Biochemist: Which surface of the target does the binder cover?

Structural biologist: The target is a DUF6984 family protein from Aureibaculum, possibly just one domain of it. The modelled site spreads across several strands and nearby loops, including the C-terminal stretch, and mixes hydrophobic, polar and acidic side chains. Structures and binding effects here are all computed, and none is measured.

Biochemist: The binder is a nanobody, and numbering runs sequentially along each chain, without an antibody scheme.

The target sequence is: MKPIRDLTKEEIELTTYLLSLIPEFDVEIPKKAWTMDDEEMGSISFDLEGKAEFGEVLIQAEYEDTDGVTVLITLTEDKGGNLFELDFWKTDFTKLIEYPKPEKINQENDNN

The starting nanobody is: EVQLVESGGGLVQAGGSLRLSCVASGIDLENSITAWYRQPPGNERDWVATIMANYPIYADSVKGRFTVSRDNAKNTLYLQMNSLEPEDTATYYCWDNSGNIWGQGTLVTVSS

This is the structural model for those sequences.
């Protein structure tokens, strides 16, 4: 059974910030999520009933954890246009040490 | 069956260039997060570059020298390596998130 819970303040702040980077994208941030079993990398799912299907990636960003390891952040939507997952990928596959504040997020590295 | 097969490794002199390929079967790279990692002799595996939805991200040590790209028609991930240094000597691995799968690796040796 998935432990459904309220989003933390940090999760709300990060999700709000990431959505602000997407032009003209206006989706309501869910109040509840569950922590995914990703070896403590901190990923959460907004699919409380387990019935949604992945639709597409909304935005990708990165930050450097306190141990100097790059962490990739991916926010996705389901096929219905609702938020699906906020995913964290620490590039050495170890657990997340510090949850990122918005000011640590780097997206200017997009190679346009 | 899901498979990643790297190729293009070899011996190259410092300052030279090399292009690695990773051919995928059983998965569609266009809709996944795909990355290059490398393992220098006697060291741990290090992240090199990731591509998702045509959005490349690079480790600091390779920025400006390496370029990751994807050919969706060939379902192939590439790593163009320029201005190679002896420190780039490693076995290079392709990795894909959707299958959580690694290739067998391809050895790159950069001589001084």
């Amino acid at each position: 059974m998935k432990p459904i819970r309220d989003l933390t303040k940090e999760e709300i702040e990060l999700t709000t910030y990431l959505l602000s980077l997407i032009p003209e994208f206006d989706v309501e941030i869910p109040k509840k999520a569950w922590t995914m079993d990703d070896e403590e990398m901190g990923s959460i799912s907004f699919d409380l009933e387990g019935k949604a299907e992945f639709g597409e990636v909304l935005i990708q960003a990165e930050y450097e954890d306190t141990d100097g390891v790059t962490v990739l952040i991916t926010l996705t939507e389901d096929k219905g246009g609702n938020l699906f997952e906020l995913d964290f990928w620490k590039t050495d596959f170890t657990k997340l040490i510090e949850y990122p504040k918005p000011e640590k997020i780097n997206q200017e590295n997009d190679n346009n | 069956e899901v498979q990643l097969v790297e190729s293009g490794g070899g011996l190259v002199q410092a300052g030279g260039s090399l292009r690695l390929s990773c051919v995928a079967s059983g998965i569609d790279l266009e809709n996944s997060i795909t990355a290059w990692y490398r393992q220098p002799p006697g060291n741990e595996r290090d992240w090199v570059a990731t591509i998702m939805a045509n959005y490349p991200i690079y480790a600091d040590s390779v920025k400006g020298r390496f370029t990751v790209s994807r050919d969706n028609a060939k379902n192939t991930l590439y790593l163009q390596m320029n201005s190679l240094e002896p420190e780039d000597t490693a076995t290079y691995y392709c990795w894909d998130n959707s299958g959580n799968i690694w290739g067998q690796g391809t050895l790159v040796t950069v001589s001084s």

What does p.Tyr55Leu, in the binder's CDR2, do?

Structural biologist: It ranks about level with the start, which remains the running best. Leucine keeps a hydrophobic side chain but gives up the ring and hydroxyl. Neither design settles reliably on the target, so there are no dependable contacts to compare.

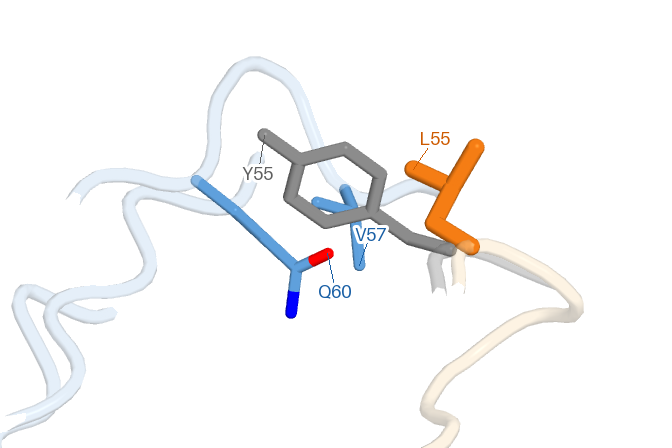
Binder mutation p.Tyr55Leu is shown with target Val57 and Gln60, the old binder laid onto the new pose, with the old side chain gray, the new one orange and target residues blue. Only one of the repeated predictions is pictured each time, with dashes for its possible hydrogen bonds; the discussion ignores those that don't recur across predictions.

Biochemist: And p.Trp95Ile + p.Asn97Ala, both in CDR3?

Structural biologist: That pair is expected to hurt. It removes a large aromatic ring and a polar amide together, and with the placement still uncertain, neither loss can be singled out.

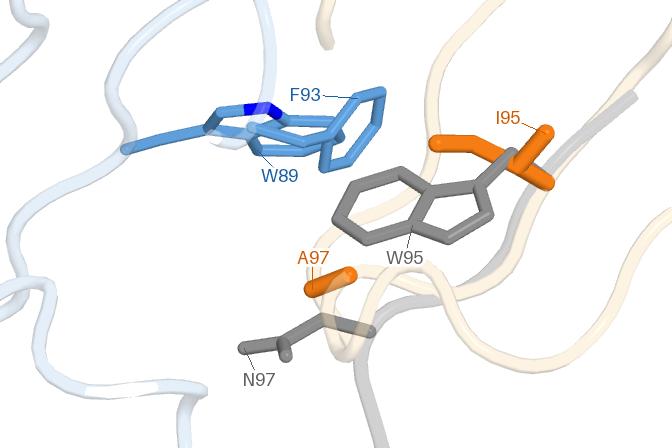
Mutations p.Trp95Ile + p.Asn97Ala appear with target Trp89 and Phe93, the old binder overlaid on the new pose.

Biochemist: What about p.Tyr55Phe in CDR2?

Structural biologist: The ranking hardly moves. Only the hydroxyl goes, which suggests it adds little to a binder that has no settled position yet.

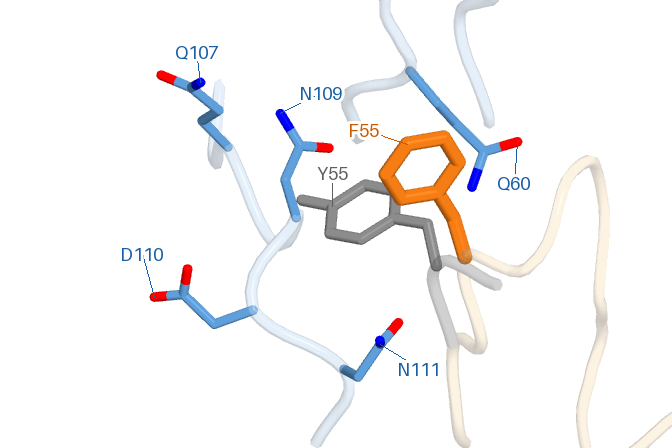
Mutation p.Tyr55Phe is drawn with target Gln60, Gln107, Asn109, Asp110 and Asn111.

Biochemist: How does p.Tyr55Ser fare?

Structural biologist: It ranks worse than the start. Serine keeps a hydroxyl and discards the ring, so nonpolar bulk may be what matters here, though no reliable pose backs that up.

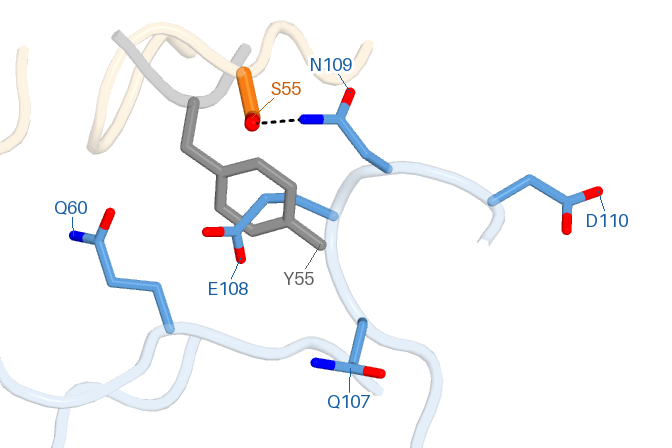
Mutation p.Tyr55Ser is shown with target Gln60 and Gln107 through Asp110.

Biochemist: And p.Tyr55Met?

Structural biologist: No real change is expected. Methionine is flexible but still large and hydrophobic, like leucine and phenylalanine. Where the binder sits remains unclear.

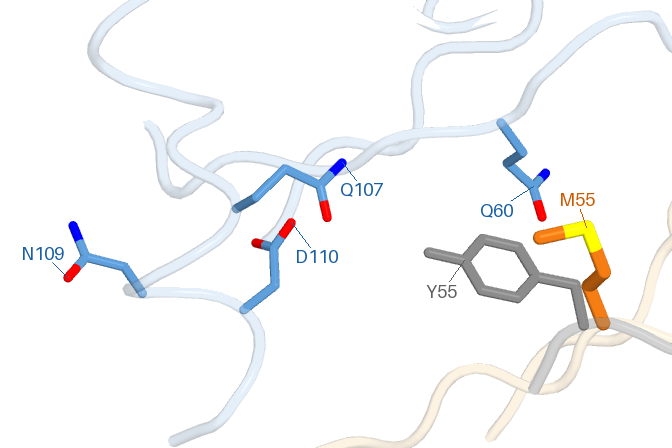
Mutation p.Tyr55Met appears with target Gln60, Gln107, Asn109 and Asp110.

Biochemist: Further along CDR2, what does p.Tyr58Lys do?

Structural biologist: It comes out about even with the start. Replacing the aromatic ring with a positive charge does not give the binder a definite place on the target.

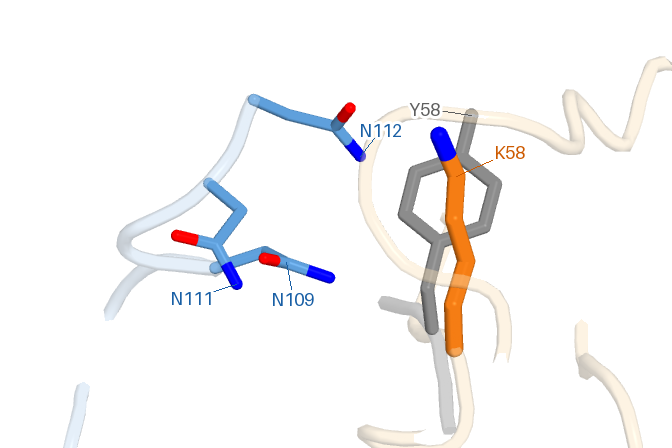
Mutation p.Tyr58Lys is drawn with target Asn109, Asn111 and Asn112.

Biochemist: What about p.Thr50Lys, near the beginning of CDR2?

Structural biologist: This one is expected to hurt. A long, charged side chain may fit poorly where a compact threonine sits, but that is an inference without trustworthy contacts.

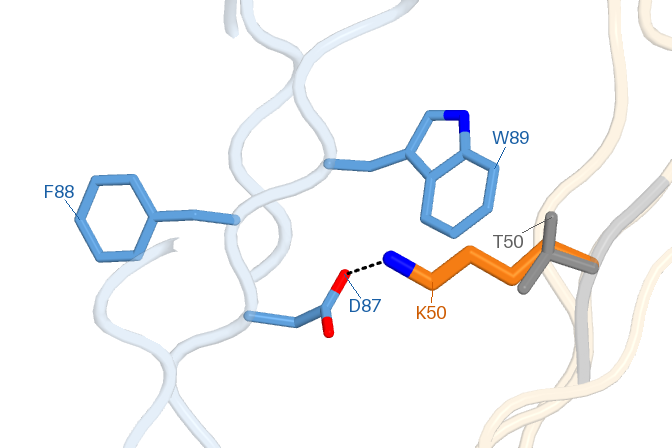
Mutation p.Thr50Lys is shown with target Asp87, Phe88 and Trp89, the old binder overlaid on the new pose.

Biochemist: In CDR3, how does p.Trp95Val do?

Structural biologist: It ranks much the same as the start, again with an uncertain pose. Losing the tryptophan ring is therefore not always costly, although valine cannot tell us which half of the earlier isoleucine and alanine pair did the harm.

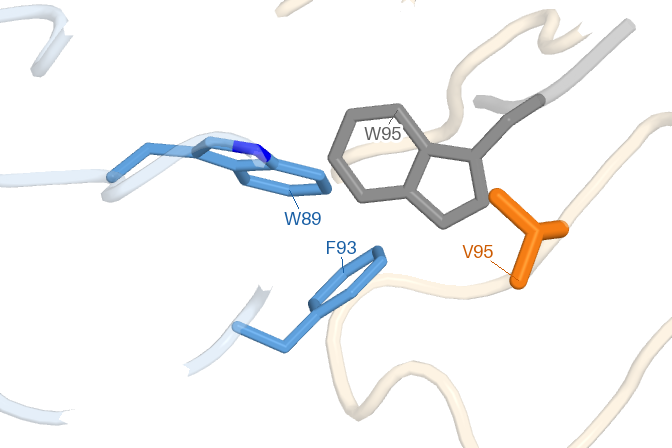
Mutation p.Trp95Val appears with target Trp89 and Phe93.

Biochemist: Back in CDR2, what about p.Tyr55Glu?

Structural biologist: The variant ranks worse. Like serine, glutamate replaces a largely hydrophobic side chain with a polar one. Its negative charge may also suit this acidic target badly, but no specific clash can be identified.

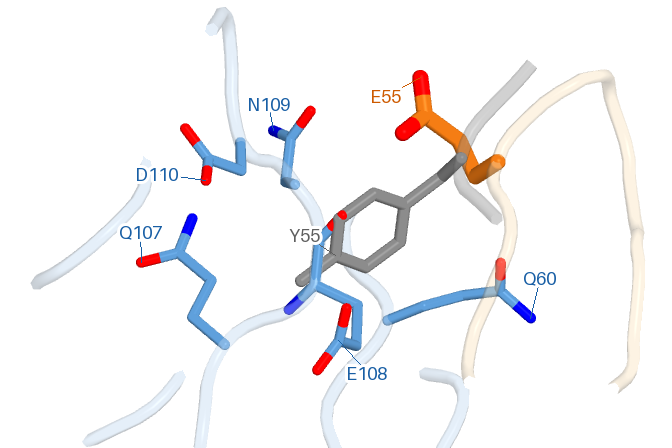
Mutation p.Tyr55Glu is drawn with target Gln60 and Gln107 through Asp110.

Biochemist: And next door, p.Pro56Val?

Structural biologist: The predicted effect is negligible. Valine releases proline's constraint on the CDR2 backbone while staying nonpolar, and the binder's placement stays unresolved.

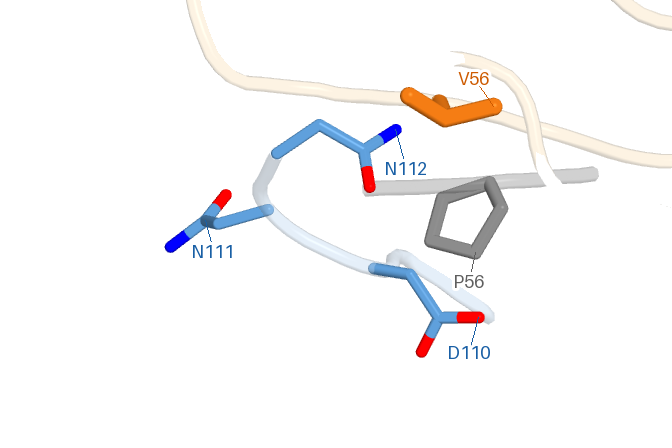
Mutation p.Pro56Val is shown with target Asp110, Asn111 and Asn112.

Biochemist: What happens with p.Tyr55Phe + p.Tyr58Phe?

Structural biologist: Together they leave the ranking about where it is. Both CDR2 rings stay and both hydroxyls go, so those hydroxyls seem dispensable while the binder lacks a firm pose.

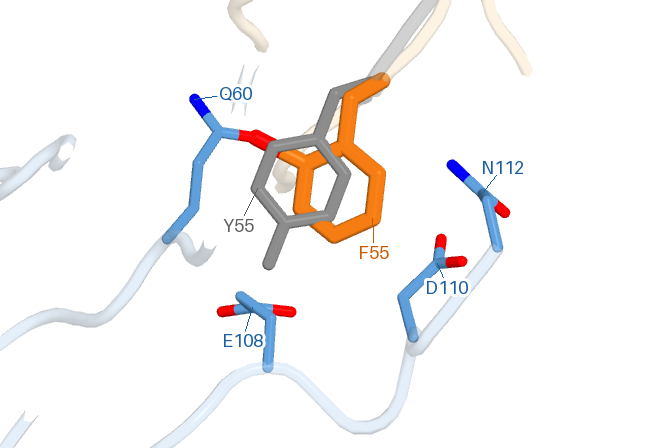
The pair's p.Tyr55Phe appears with target Gln60, Glu108, Asp110 and Asn112, the old binder overlaid on the new pose.

Biochemist: How about p.Asn97Val in CDR3?

Structural biologist: It is expected to make little difference. A small hydrophobic branch does about as well as the amide, and neither has an identifiable partner on the target.

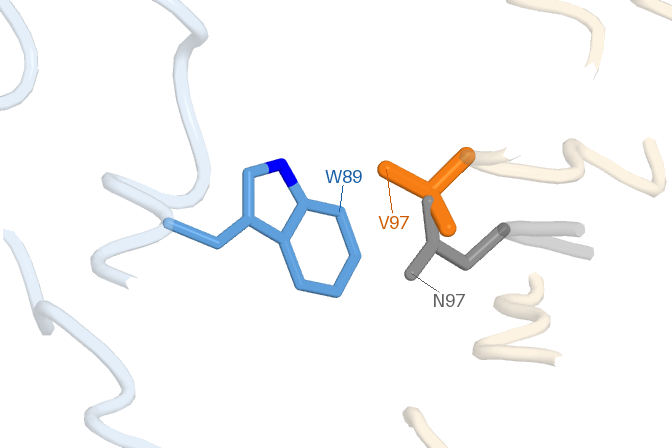
Mutation p.Asn97Val is drawn with target Trp89.

Biochemist: And p.Tyr55Leu + p.Tyr58Asn in CDR2?

Structural biologist: That variant roughly ties with the start. Leucine alone is neutral, and adding a small amide at 58 shifts neither the ranking nor the doubt about the pose.

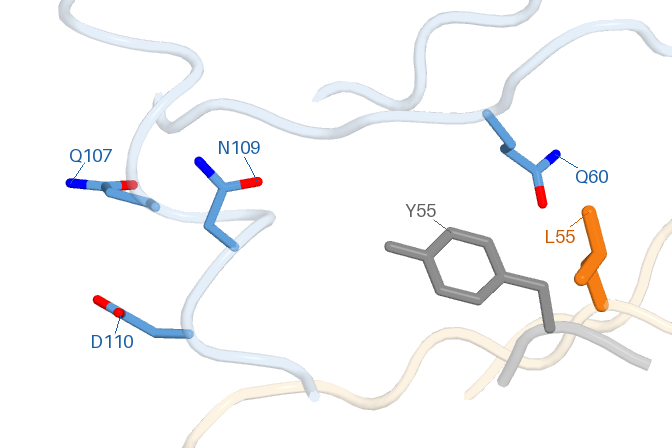
The pair's p.Tyr55Leu is shown with target Gln60, Gln107, Asn109 and Asp110.

Biochemist: What of p.Tyr55Leu + p.Tyr58His?

Structural biologist: It also ranks about the same, so the start is still the running best. Histidine puts a polar ring at 58, a position that looks tolerant, though no dependable contacts show why.

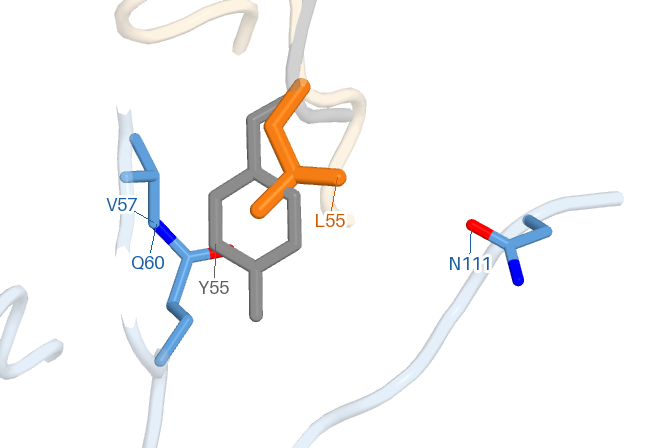
The pair's p.Tyr55Leu appears with target Val57, Gln60 and Asn111, the old binder overlaid on the new pose.

Biochemist: What does p.Met52Arg, in CDR2, do?

Structural biologist: It ranks far better and becomes the running best. With methionine there is no reliable placement, but with arginine a defined interface appears. Binder Arg52 forms a salt bridge with target Asp87, lies against target Thr74 and makes a hydrogen bond involving the backbone with target Gln60.

All three partners sit in strands. Arginine's long stem can rest on that surface while its charged tip reaches the carboxylate, a pairing methionine cannot offer. That plausibly anchors the whole binder.

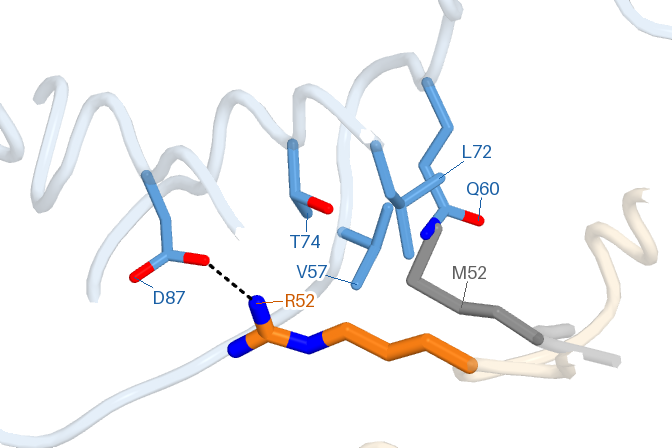
Mutation p.Met52Arg is drawn with target Val57, Gln60, Leu72, Thr74 and Asp87.

Biochemist: On that background, what about p.Asn97Arg in CDR3?

Structural biologist: It is expected to help, and it carries forward as the running best. Binder Asn97 has no consistent partner, whereas Arg97 forms its own salt bridge with target Asp87. Binder Ile33 also comes to rest against target Leu72.

Some contacts go: the hydrogen bonds between binder Arg52 and target Gln60, and between binder Tyr55 and target Glu62. The new charge pairing and hydrophobic contact apparently outweigh them. The neutral result for valine here, though on the starting background, fits a need for reach and positive charge.

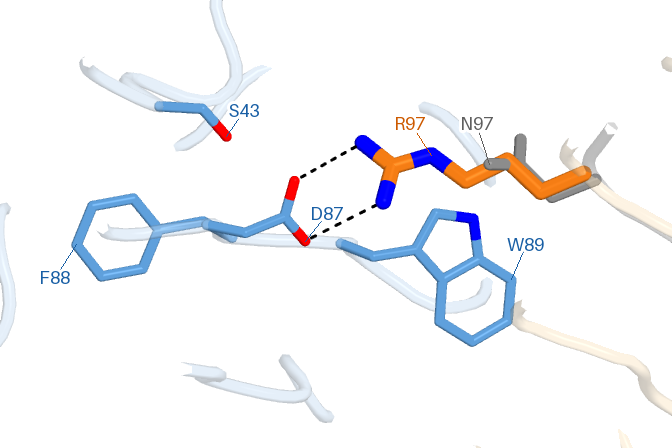
Mutation p.Asn97Arg is shown with target Ser43, Asp87, Phe88 and Trp89.

Biochemist: How does p.Pro56Thr + p.Tyr58Lys, in CDR2, compare?

Structural biologist: The pair ranks better and joins both arginines in the running best. Before, binder Pro56 and Tyr58 only graze target Glu108. Now Thr56 hydrogen-bonds to target Asn109 and sits against Asn111, while Lys58 lies against target Asp110. The backbone hydrogen bond between binder Arg52 and target Gln60 returns too.

Threonine supplies a hydroxyl that proline lacks, and lysine should suit this acidic C-terminal stretch, although no salt bridge is predicted for it. Neither mutation can take the credit alone. The earlier neutral result for p.Tyr58Lys comes from a binder with no settled pose, so it does not separate them.

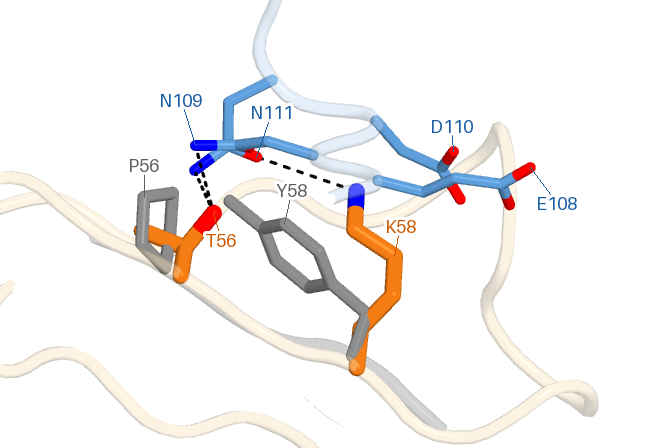
Mutations p.Pro56Thr + p.Tyr58Lys appear with target Glu108, Asn109, Asp110 and Asn111.

Biochemist: What about p.Arg97Trp in CDR3?

Structural biologist: It ranks worse than the running best, so arginine stays. The salt bridge from position 97 to target Asp87 disappears, and tryptophan finds no lasting contact. Binder Ile33 loses target Leu72, and binder framework residue Tyr37 stops pressing against target Trp89.

CDR2 picks up contacts, with Arg52 against target Leu72, Tyr55 against target Glu62, and Thr56 hydrogen-bonded to the backbone of target Asp110. They evidently do not compensate, which suggests that position 97 needs charge rather than mere size.

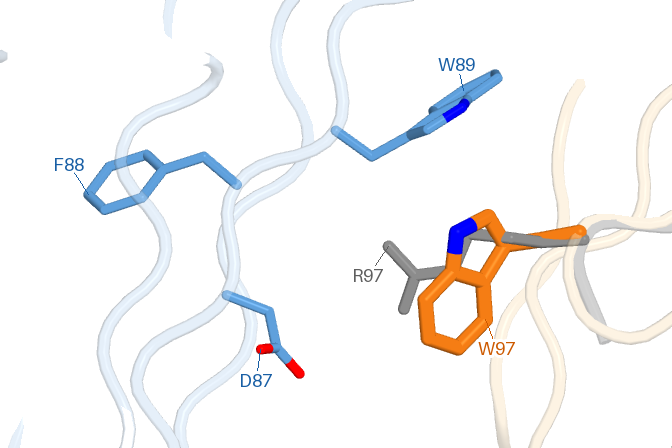
Mutation p.Arg97Trp is drawn with target Asp87, Phe88 and Trp89.

Biochemist: And p.Thr56Asp in CDR2?

Structural biologist: That is expected to hurt greatly, and threonine is kept. Binder Thr56 has its hydrogen bond to target Asn109 and close contact with Asn111, but aspartate only brushes Asn109, Asp110 and Asn111. Repulsion from target Asp110 is a plausible cause.

The disruption spreads. Binder Arg52 loses its Gln60 hydrogen bond and its packing with Thr74, and binder Ile33 leaves target Leu72. Meanwhile binder Ala35 and Trp47 meet target Trp89, and binder Tyr37 hydrogen-bonds to it. The nanobody seems to shift toward that tryptophan at the expense of its CDR2 contacts.

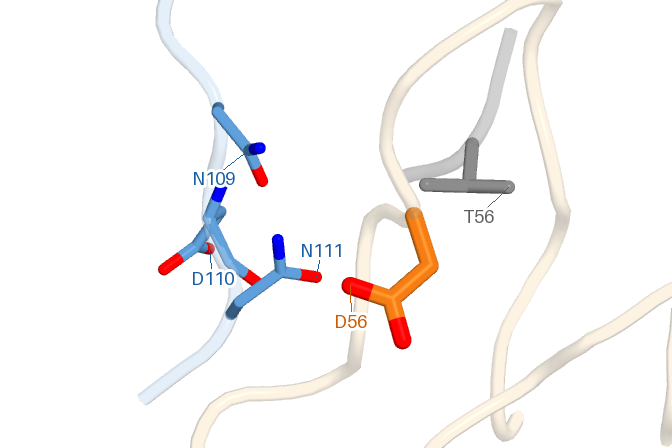
Mutation p.Thr56Asp is shown with target Asn109, Asp110 and Asn111.

Biochemist: Which design comes out best overall?

Structural biologist: The one carrying p.Met52Arg + p.Pro56Thr + p.Tyr58Lys + p.Asn97Arg. It ranks far better than the start, and its interface is predicted with confidence, though whether it really binds is unknown.

Its sequence is: EVQLVESGGGLVQAGGSLRLSCVASGIDLENSITAWYRQPPGNERDWVATIRANYTIKADSVKGRFTVSRDNAKNTLYLQMNSLEPEDTATYYCWDRSGNIWGQGTLVTVSS

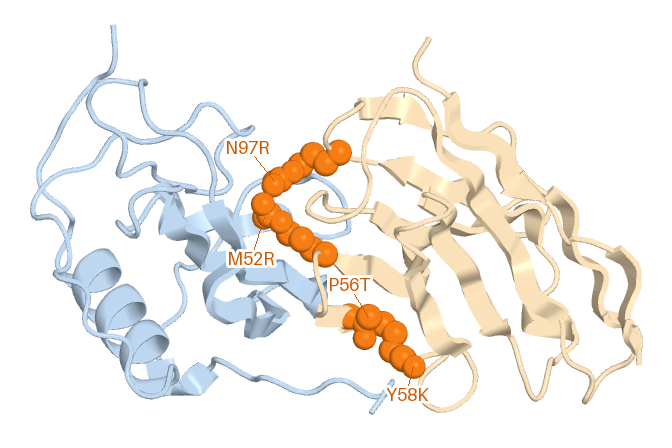
The whole final complex shows the target in pale blue and the binder in pale orange, with side chains that differ from the start as orange spheres.

Biochemist: So what does this target want from a binder?

Structural biologist: Above all, the predictions favor long, positively charged side chains that reach target Asp87. Arginines at binder positions 52 and 97 both do so, and Arg52 also hydrogen-bonds with target Thr74 and Gln60. Toward the target's C-terminus, they favor a small neutral hydrogen-bonding residue at 56 together with lysine at 58.

Around those polar contacts, the model places hydrophobic and aromatic side chains. Binder Ile33, Tyr37, Thr50 and Trp95 cover target Trp89, while binder Tyr37, Trp95 and Trp102 meet target Phe93. Binder Ile33, Tyr55 and Ile57 surround target Leu72, and framework Trp47 rests on target Thr70 and Thr91. Most of these positions are not varied, so their individual worth is uncertain.

The predictions argue most clearly against aspartate at binder position 56 and against trading Arg97 for tryptophan. More tentatively, since these results come from the poorly placed starting design, they disfavor lysine at 50, isoleucine at 95 combined with alanine at 97, and serine or glutamate at 55, where a large hydrophobic side chain is the safer choice.